# Mutating a minibinder against a NUDIX domain-containing protein

The target was a NUDIX domain-containing protein from Actinomycetota.

Target sequence: MRARVGALARPQETALVPCVPRHLRRLPDVQRRPRRDAAGLNRTGDRHAVGTEPIPRLRPAVRGLVVDHDDRLLLVRLVFGARAWWVLPGGGIDEGESEMDALRRELLEEVGLDAADIGAMVWRREHVFDMVDALTGVAWDGQRESVFLVRCVAFEPAPAMSAEQLRAENLHEHRWWTLDEIESYPGDDFFAPRDLAVHARRVLGGDPPTEAILIVQRD

Starting minibinder: MTAEEWRKRILYMIVVQTPDGTSYLFVKTRDNQTYEIPEEVWRKIRDANGGRLSPDEVAEVLAEMEE

All structures and outcomes described here were computed from a model, and remain plausible predictions untested by experiment.

## 1. I14D

When I14D was introduced, the predicted complex was far weaker. In the binder's first strand, Ile14 had rested against target Phe129 and Met131, whereas the mutant could not be placed reliably on the target. A carboxylate was probably too costly to bury among these nonpolar side chains. The starting sequence remained the working design.

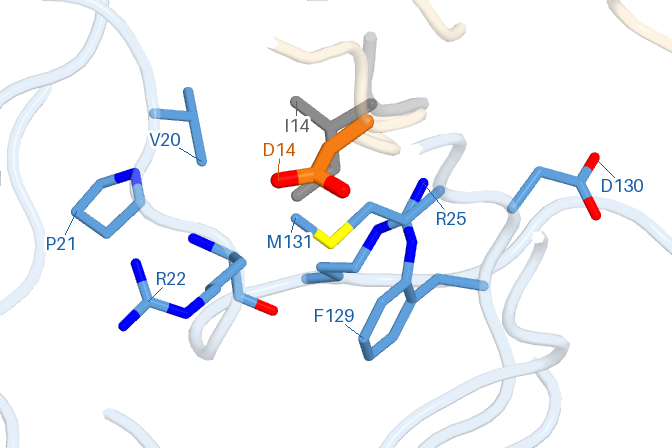
I14D overlaid on the earlier design's pose near target Phe129, Asp130 and Met131, with the old side chain gray, the new one orange and target residues blue. Only one of the repeated predictions is pictured each time, with dashes for its possible hydrogen bonds; the description keeps to bonds found in a majority of the models.

## 2. K28L+N32S

K28L+N32S was predicted to be roughly affinity-neutral and was not kept. Lys28, in the binder's second strand, had only grazed target Arg167, Ala168 and Asn170, and leucine found no lasting partner. In the third strand, serine reduced the packing of Asn32 against target Ala168 to a marginal touch. The binder shifted and its Tyr12 met target Val20, perhaps offsetting these small losses.

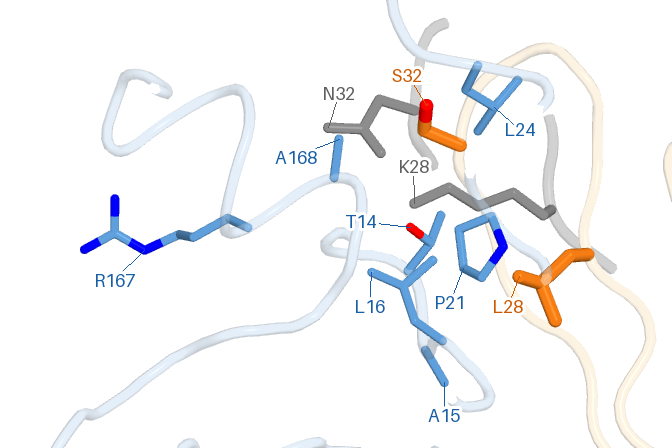
K28L+N32S, with target residues including Leu24, Arg167 and Ala168.

## 3. I14M

With I14M applied, predicted binding rose sharply. Met14 kept the contact with target Met131 and reached Phe80 in place of Phe129. As the binder settled differently, its Tyr24 and Glu36 gained hydrogen bonds to the target backbone at Phe80 and Ala82, respectively. Methionine, nonpolar like isoleucine but longer and unbranched, probably adapted better to this patch. The mutant became the working design.

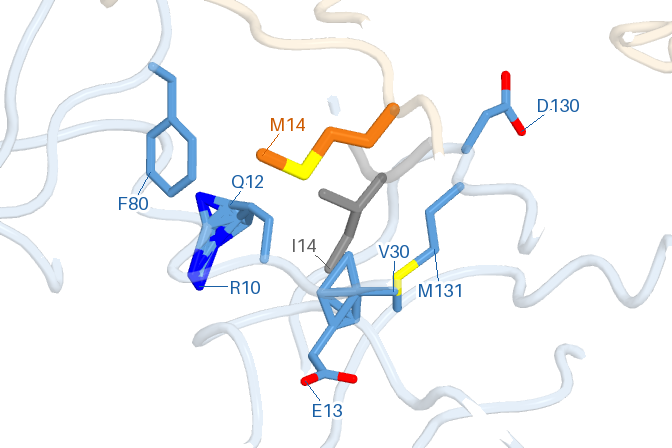
I14M, with target Phe80, Asp130 and Met131.

## 4. M13L

The M13L mutant was predicted to be a far weaker binder than the working design. Met13, in the first strand, had both packed against target Val132 and shared a backbone hydrogen bond with it, and leucine preserved only the bond. Despite new contacts elsewhere, the shifted binder lost the packing of Met14 against target Met131 and the bond from Tyr24 to target Phe80. The shorter, branched side chain seemed to unsettle its neighbours.

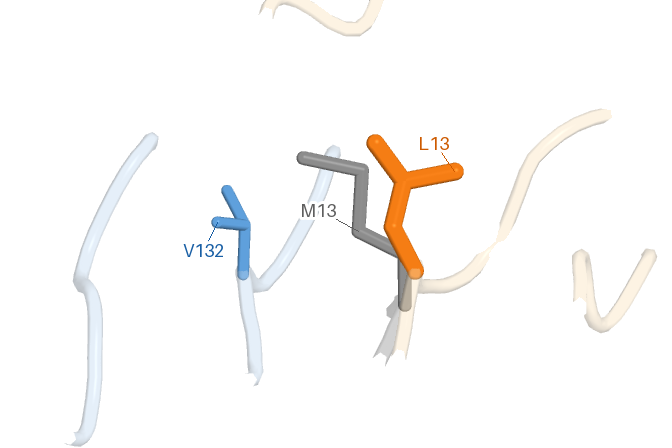
M13L, with target Val132.

## 5. V41T

On introduction of V41T, the modelled complex was about as tight as before. The pose moved, but neither valine nor threonine at this site in the binder's second helix made a persistent target contact, which probably explained the indifference. Val41 was retained.

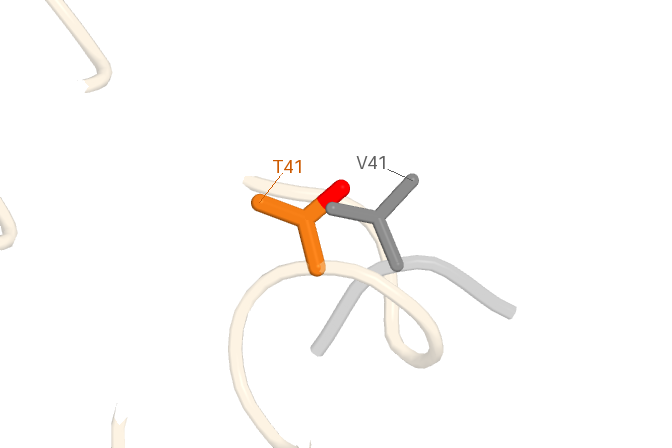
V41T, with no target residue near enough to be drawn.

## 6. I10W

The prediction for I10W was a large reduction in affinity. Ile10, in the loop before the binder's first strand, had lain against target Ala134, and with tryptophan no dependable binding arrangement emerged. The indole ring may have been too bulky for so close an approach.

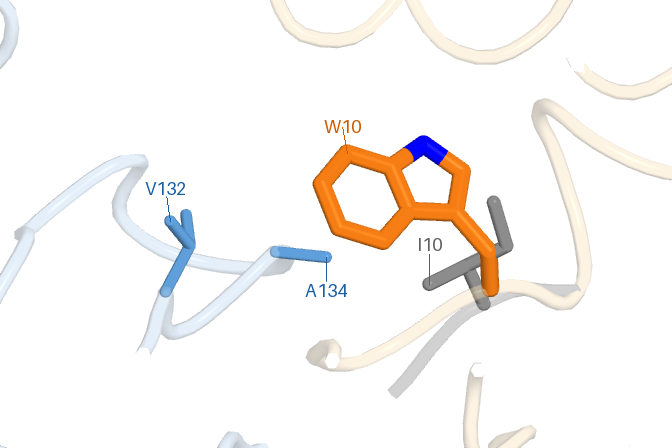
I10W overlaid on the earlier design's pose, with target Val132 and Ala134.

## 7. P19L

Once P19L was applied, computed binding fell steeply. Both proline and leucine in this binder loop touched target Phe190, so the contacts did not explain the loss. The pose did shift, and proline's ring may have been holding the loop in a favorable shape.

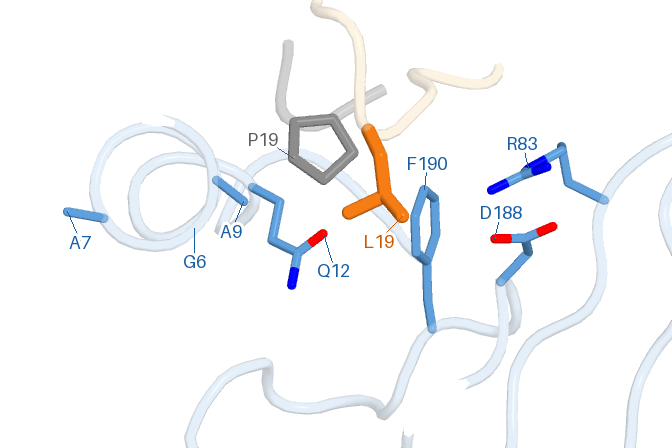
P19L, with target Arg83, Asp188 and Phe190.

## 8. M13V

The M13V mutant was modelled as a much weaker binder than the working design. Valine kept both the backbone bond and the packing with target Val132. However, the binder moved, parting its Thr18 from target Arg83 and breaking the bond from Tyr24 to target Phe80. New salt bridges from binder Arg52 to target Asp130 and Asp141 evidently did not compensate. As with leucine, the cost appeared to involve the seating of the whole binder.

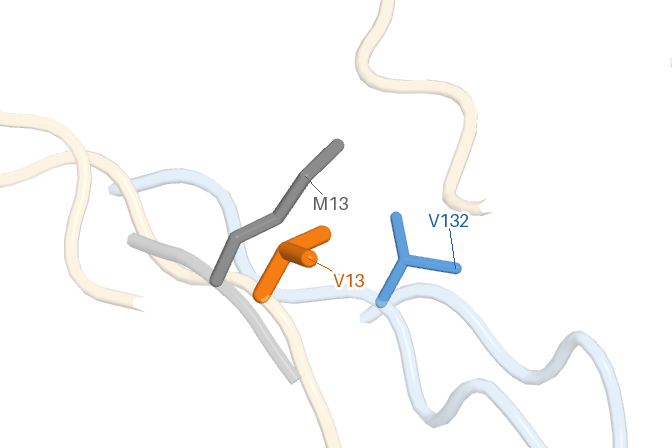
M13V, with target Val132.

## 9. M14Y

When M14Y was introduced, the complex was predicted to be far weaker. Binder Met14 had nestled against target Phe80 and Met131, but the mutant's placement was uncertain. A rigid ring with a polar tip probably could not follow the contours that a flexible chain had fitted, even with an aromatic partner nearby.

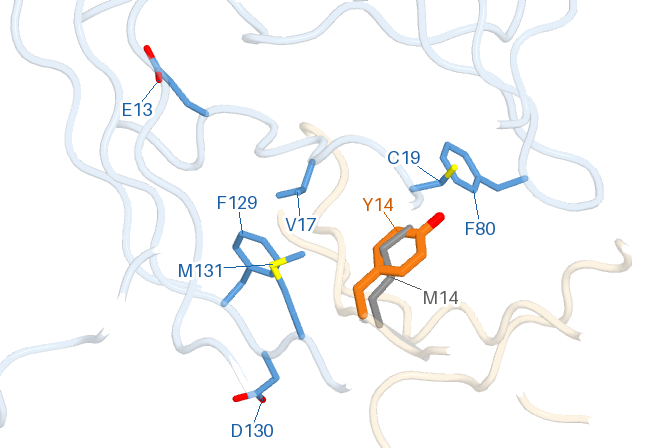
M14Y, with target Phe80, Phe129 and Met131.

## 10. P19W+N32L

P19W+N32L was computed to be strongly affinity-reducing. Binder Trp19 kept the contact with target Phe190 and added Arg194, while Leu32 still met target Ala168. Elsewhere, binder Thr18 left target Arg83, and Tyr24 and Glu36 lost their bonds to the target backbone. The result agreed with a preference for proline in the loop, although the effects of the two mutations could not be separated.

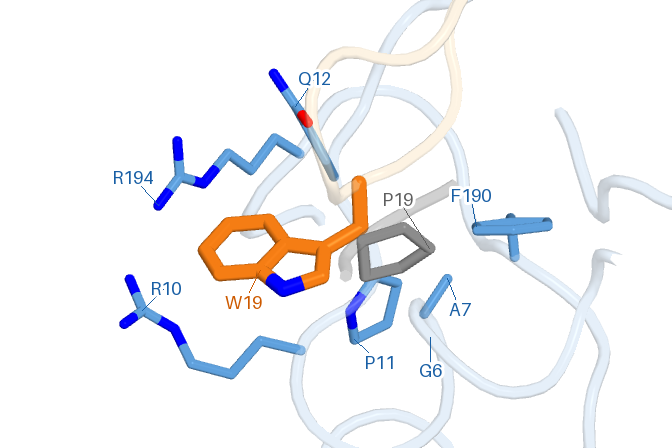
P19W, with target Phe190 and Arg194.

## 11. K28M+R52I

With K28M+R52I applied, predicted binding went down. In the working design, Lys28 now lay against target Ala168 and hydrogen-bonded to Asn170 and the backbone of Arg167. Methionine, lacking the amino group, merely brushed Asn170. Arg52, in a binder loop, had only skimmed target Asp46, and isoleucine made no stable contact. The missing lysine bonds were a plausible cause, but neither mutation was tried alone.

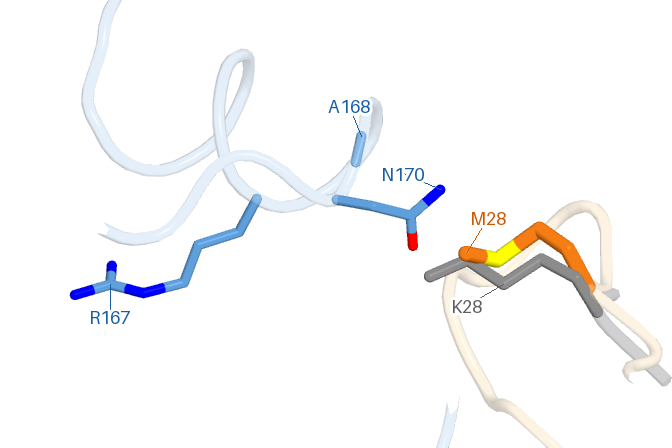
K28M, with target Arg167, Ala168 and Asn170.

## 12. M13F+T18L

The M13F+T18L mutant was expected to bind more weakly than the working design. In the first strand, Phe13 preserved both interactions with target Val132, while Leu18 stayed against target Arg83 and exchanged Phe190 for Trp85. Binder Arg52 gained contacts, but target Phe80 lost both its packing with binder Met14 and its bond from Tyr24. That loosening may have mattered, whichever mutation caused it.

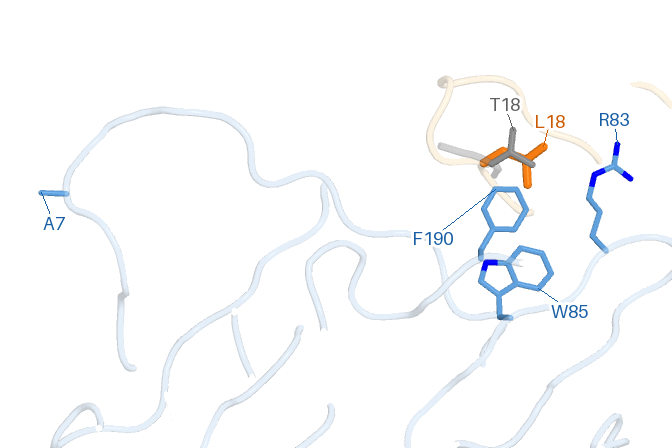
T18L, with target Arg83, Trp85 and Phe190.

## 13. V15F+G51K

When V15F+G51K was introduced, the modelled complex became much weaker. In the first strand, Phe15 kept valine's backbone bond and packing with target Asp130, and binder loop position 51 had no sustained target contact before or after. Binder Arg52 again formed salt bridges, while Thr18, Tyr24 and Glu36 lost interactions with target Arg83, Phe80 and Ala82, respectively. Added bulk in the strand or loss of glycine's flexibility could each have displaced the binder.

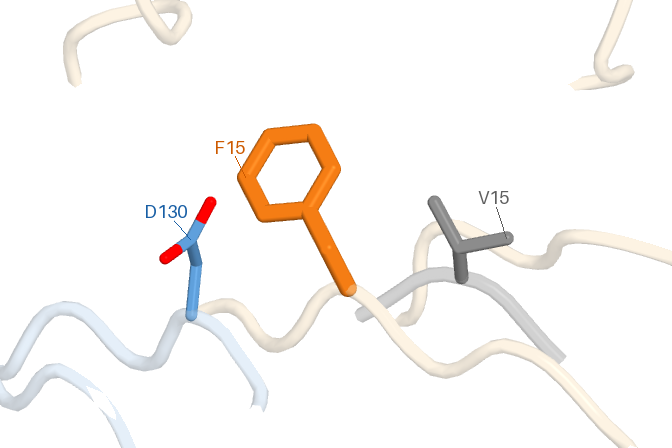
V15F, with target Asp130.

## 14. M14W+F26Q

M14W+F26Q was predicted to reduce affinity greatly. Binder Met14 had contacted target Phe80 and Met131, and second-strand Phe26 had covered target Phe80 and Gly81. No reliable pose was found for the mutant. An oversized ring at position 14 would fit the tyrosine result, though replacing Phe26 with a polar amide may also have contributed.

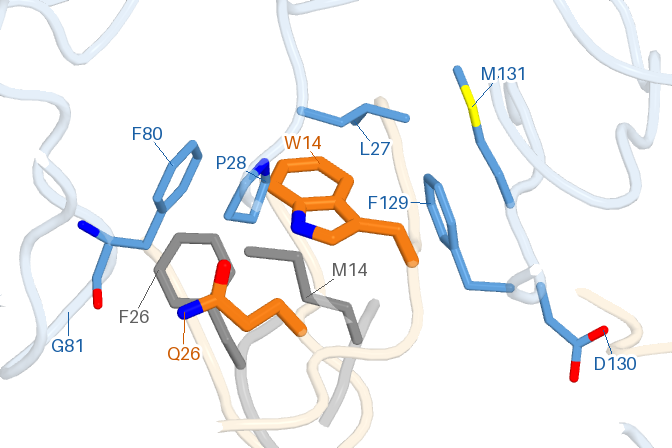
M14W+F26Q, with target Phe80, Gly81, Phe129 and Met131.

## 15. L11K+M65L

After L11K+M65L was applied, computed binding went up. In the first strand, Lys11 retained the backbone bond to target Ala134 and, in a shifted pose, added packing against Leu135, probably through its long aliphatic stem. Position 65, in the binder's third helix, had no regular target partner with either residue. Lys11 offered the more direct explanation, but its effect was not isolated. Both mutations entered the working design.

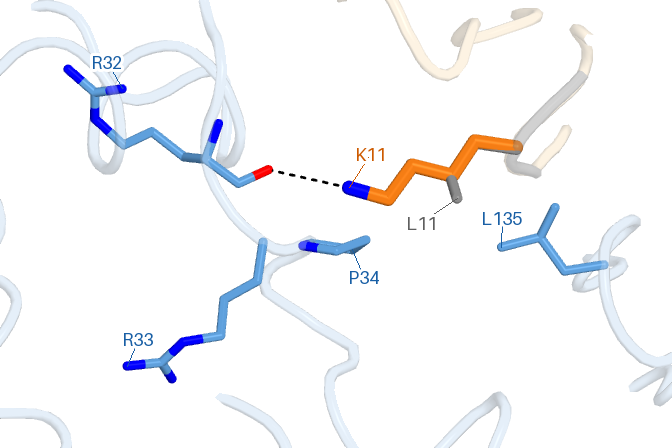
L11K, with the old binder overlaid on the new pose near target Arg32, Pro34 and Leu135.

## 16. M13L

The M13L mutant of the new working design was predicted to be a weaker binder than its parent. This time leucine kept both interactions with target Val132, and binder Glu36 gained a salt bridge to target Arg83. Yet binder Thr18 again separated from Arg83, and Tyr24 lost its bond to target Phe80. The penalty was smaller than before, but again suggested that Met13 helped to position the binder.

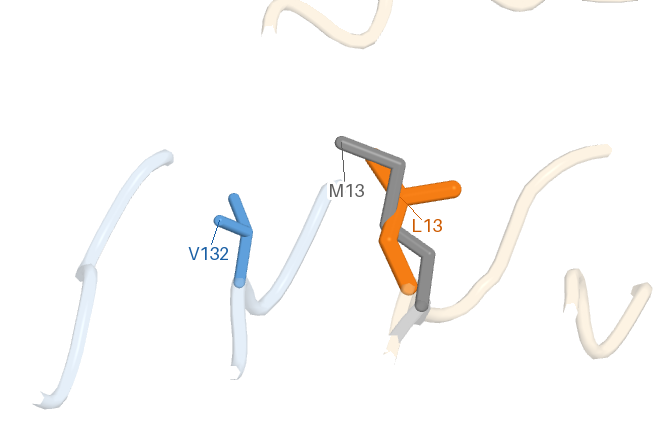
M13L, with the old binder overlaid on the new pose near target Val132.

## The resulting design

The best design carried L11K+I14M+M65L. It was predicted to bind far better than the starting minibinder, and its interface was modelled with confidence.

Final sequence: MTAEEWRKRIKYMMVVQTPDGTSYLFVKTRDNQTYEIPEEVWRKIRDANGGRLSPDEVAEVLAELEE

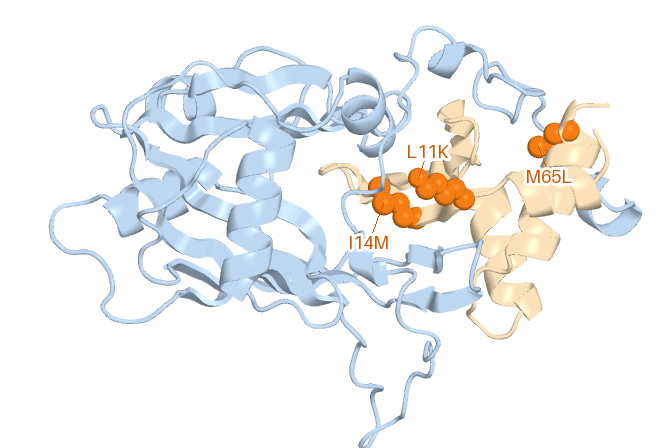
The whole final complex, with the target pale blue, the binder pale orange and the side chains changed by L11K+I14M+M65L as orange spheres.

## What the predictions favored

The interface rested on the binder's first strand, where Lys11, Met13 and Val15 paired through backbone hydrogen bonds with target Ala134, Val132 and Asp130. The clearest gain came from a flexible, nonpolar methionine at position 14, which in the final complex met target Phe80, Phe129 and Met131. The predictions also favored methionine at 13, isoleucine over tryptophan at 10, and proline at 19 beside target Phe190.

Less direct evidence, from paired mutations, supported lysine at binder position 11 against target Leu135, compact residues at 15 and 18, an aromatic ring at 26 against target Phe80, and a hydrogen-bonding lysine at 28 near target Asn170.

The predictions disfavored aspartate or large rings at binder position 14, branched replacements at 13, and loss of Pro19. Every mutant that gave up the bond from binder Tyr24 to the backbone of target Phe80 was predicted to bind more weakly, even when it gained salt bridges elsewhere.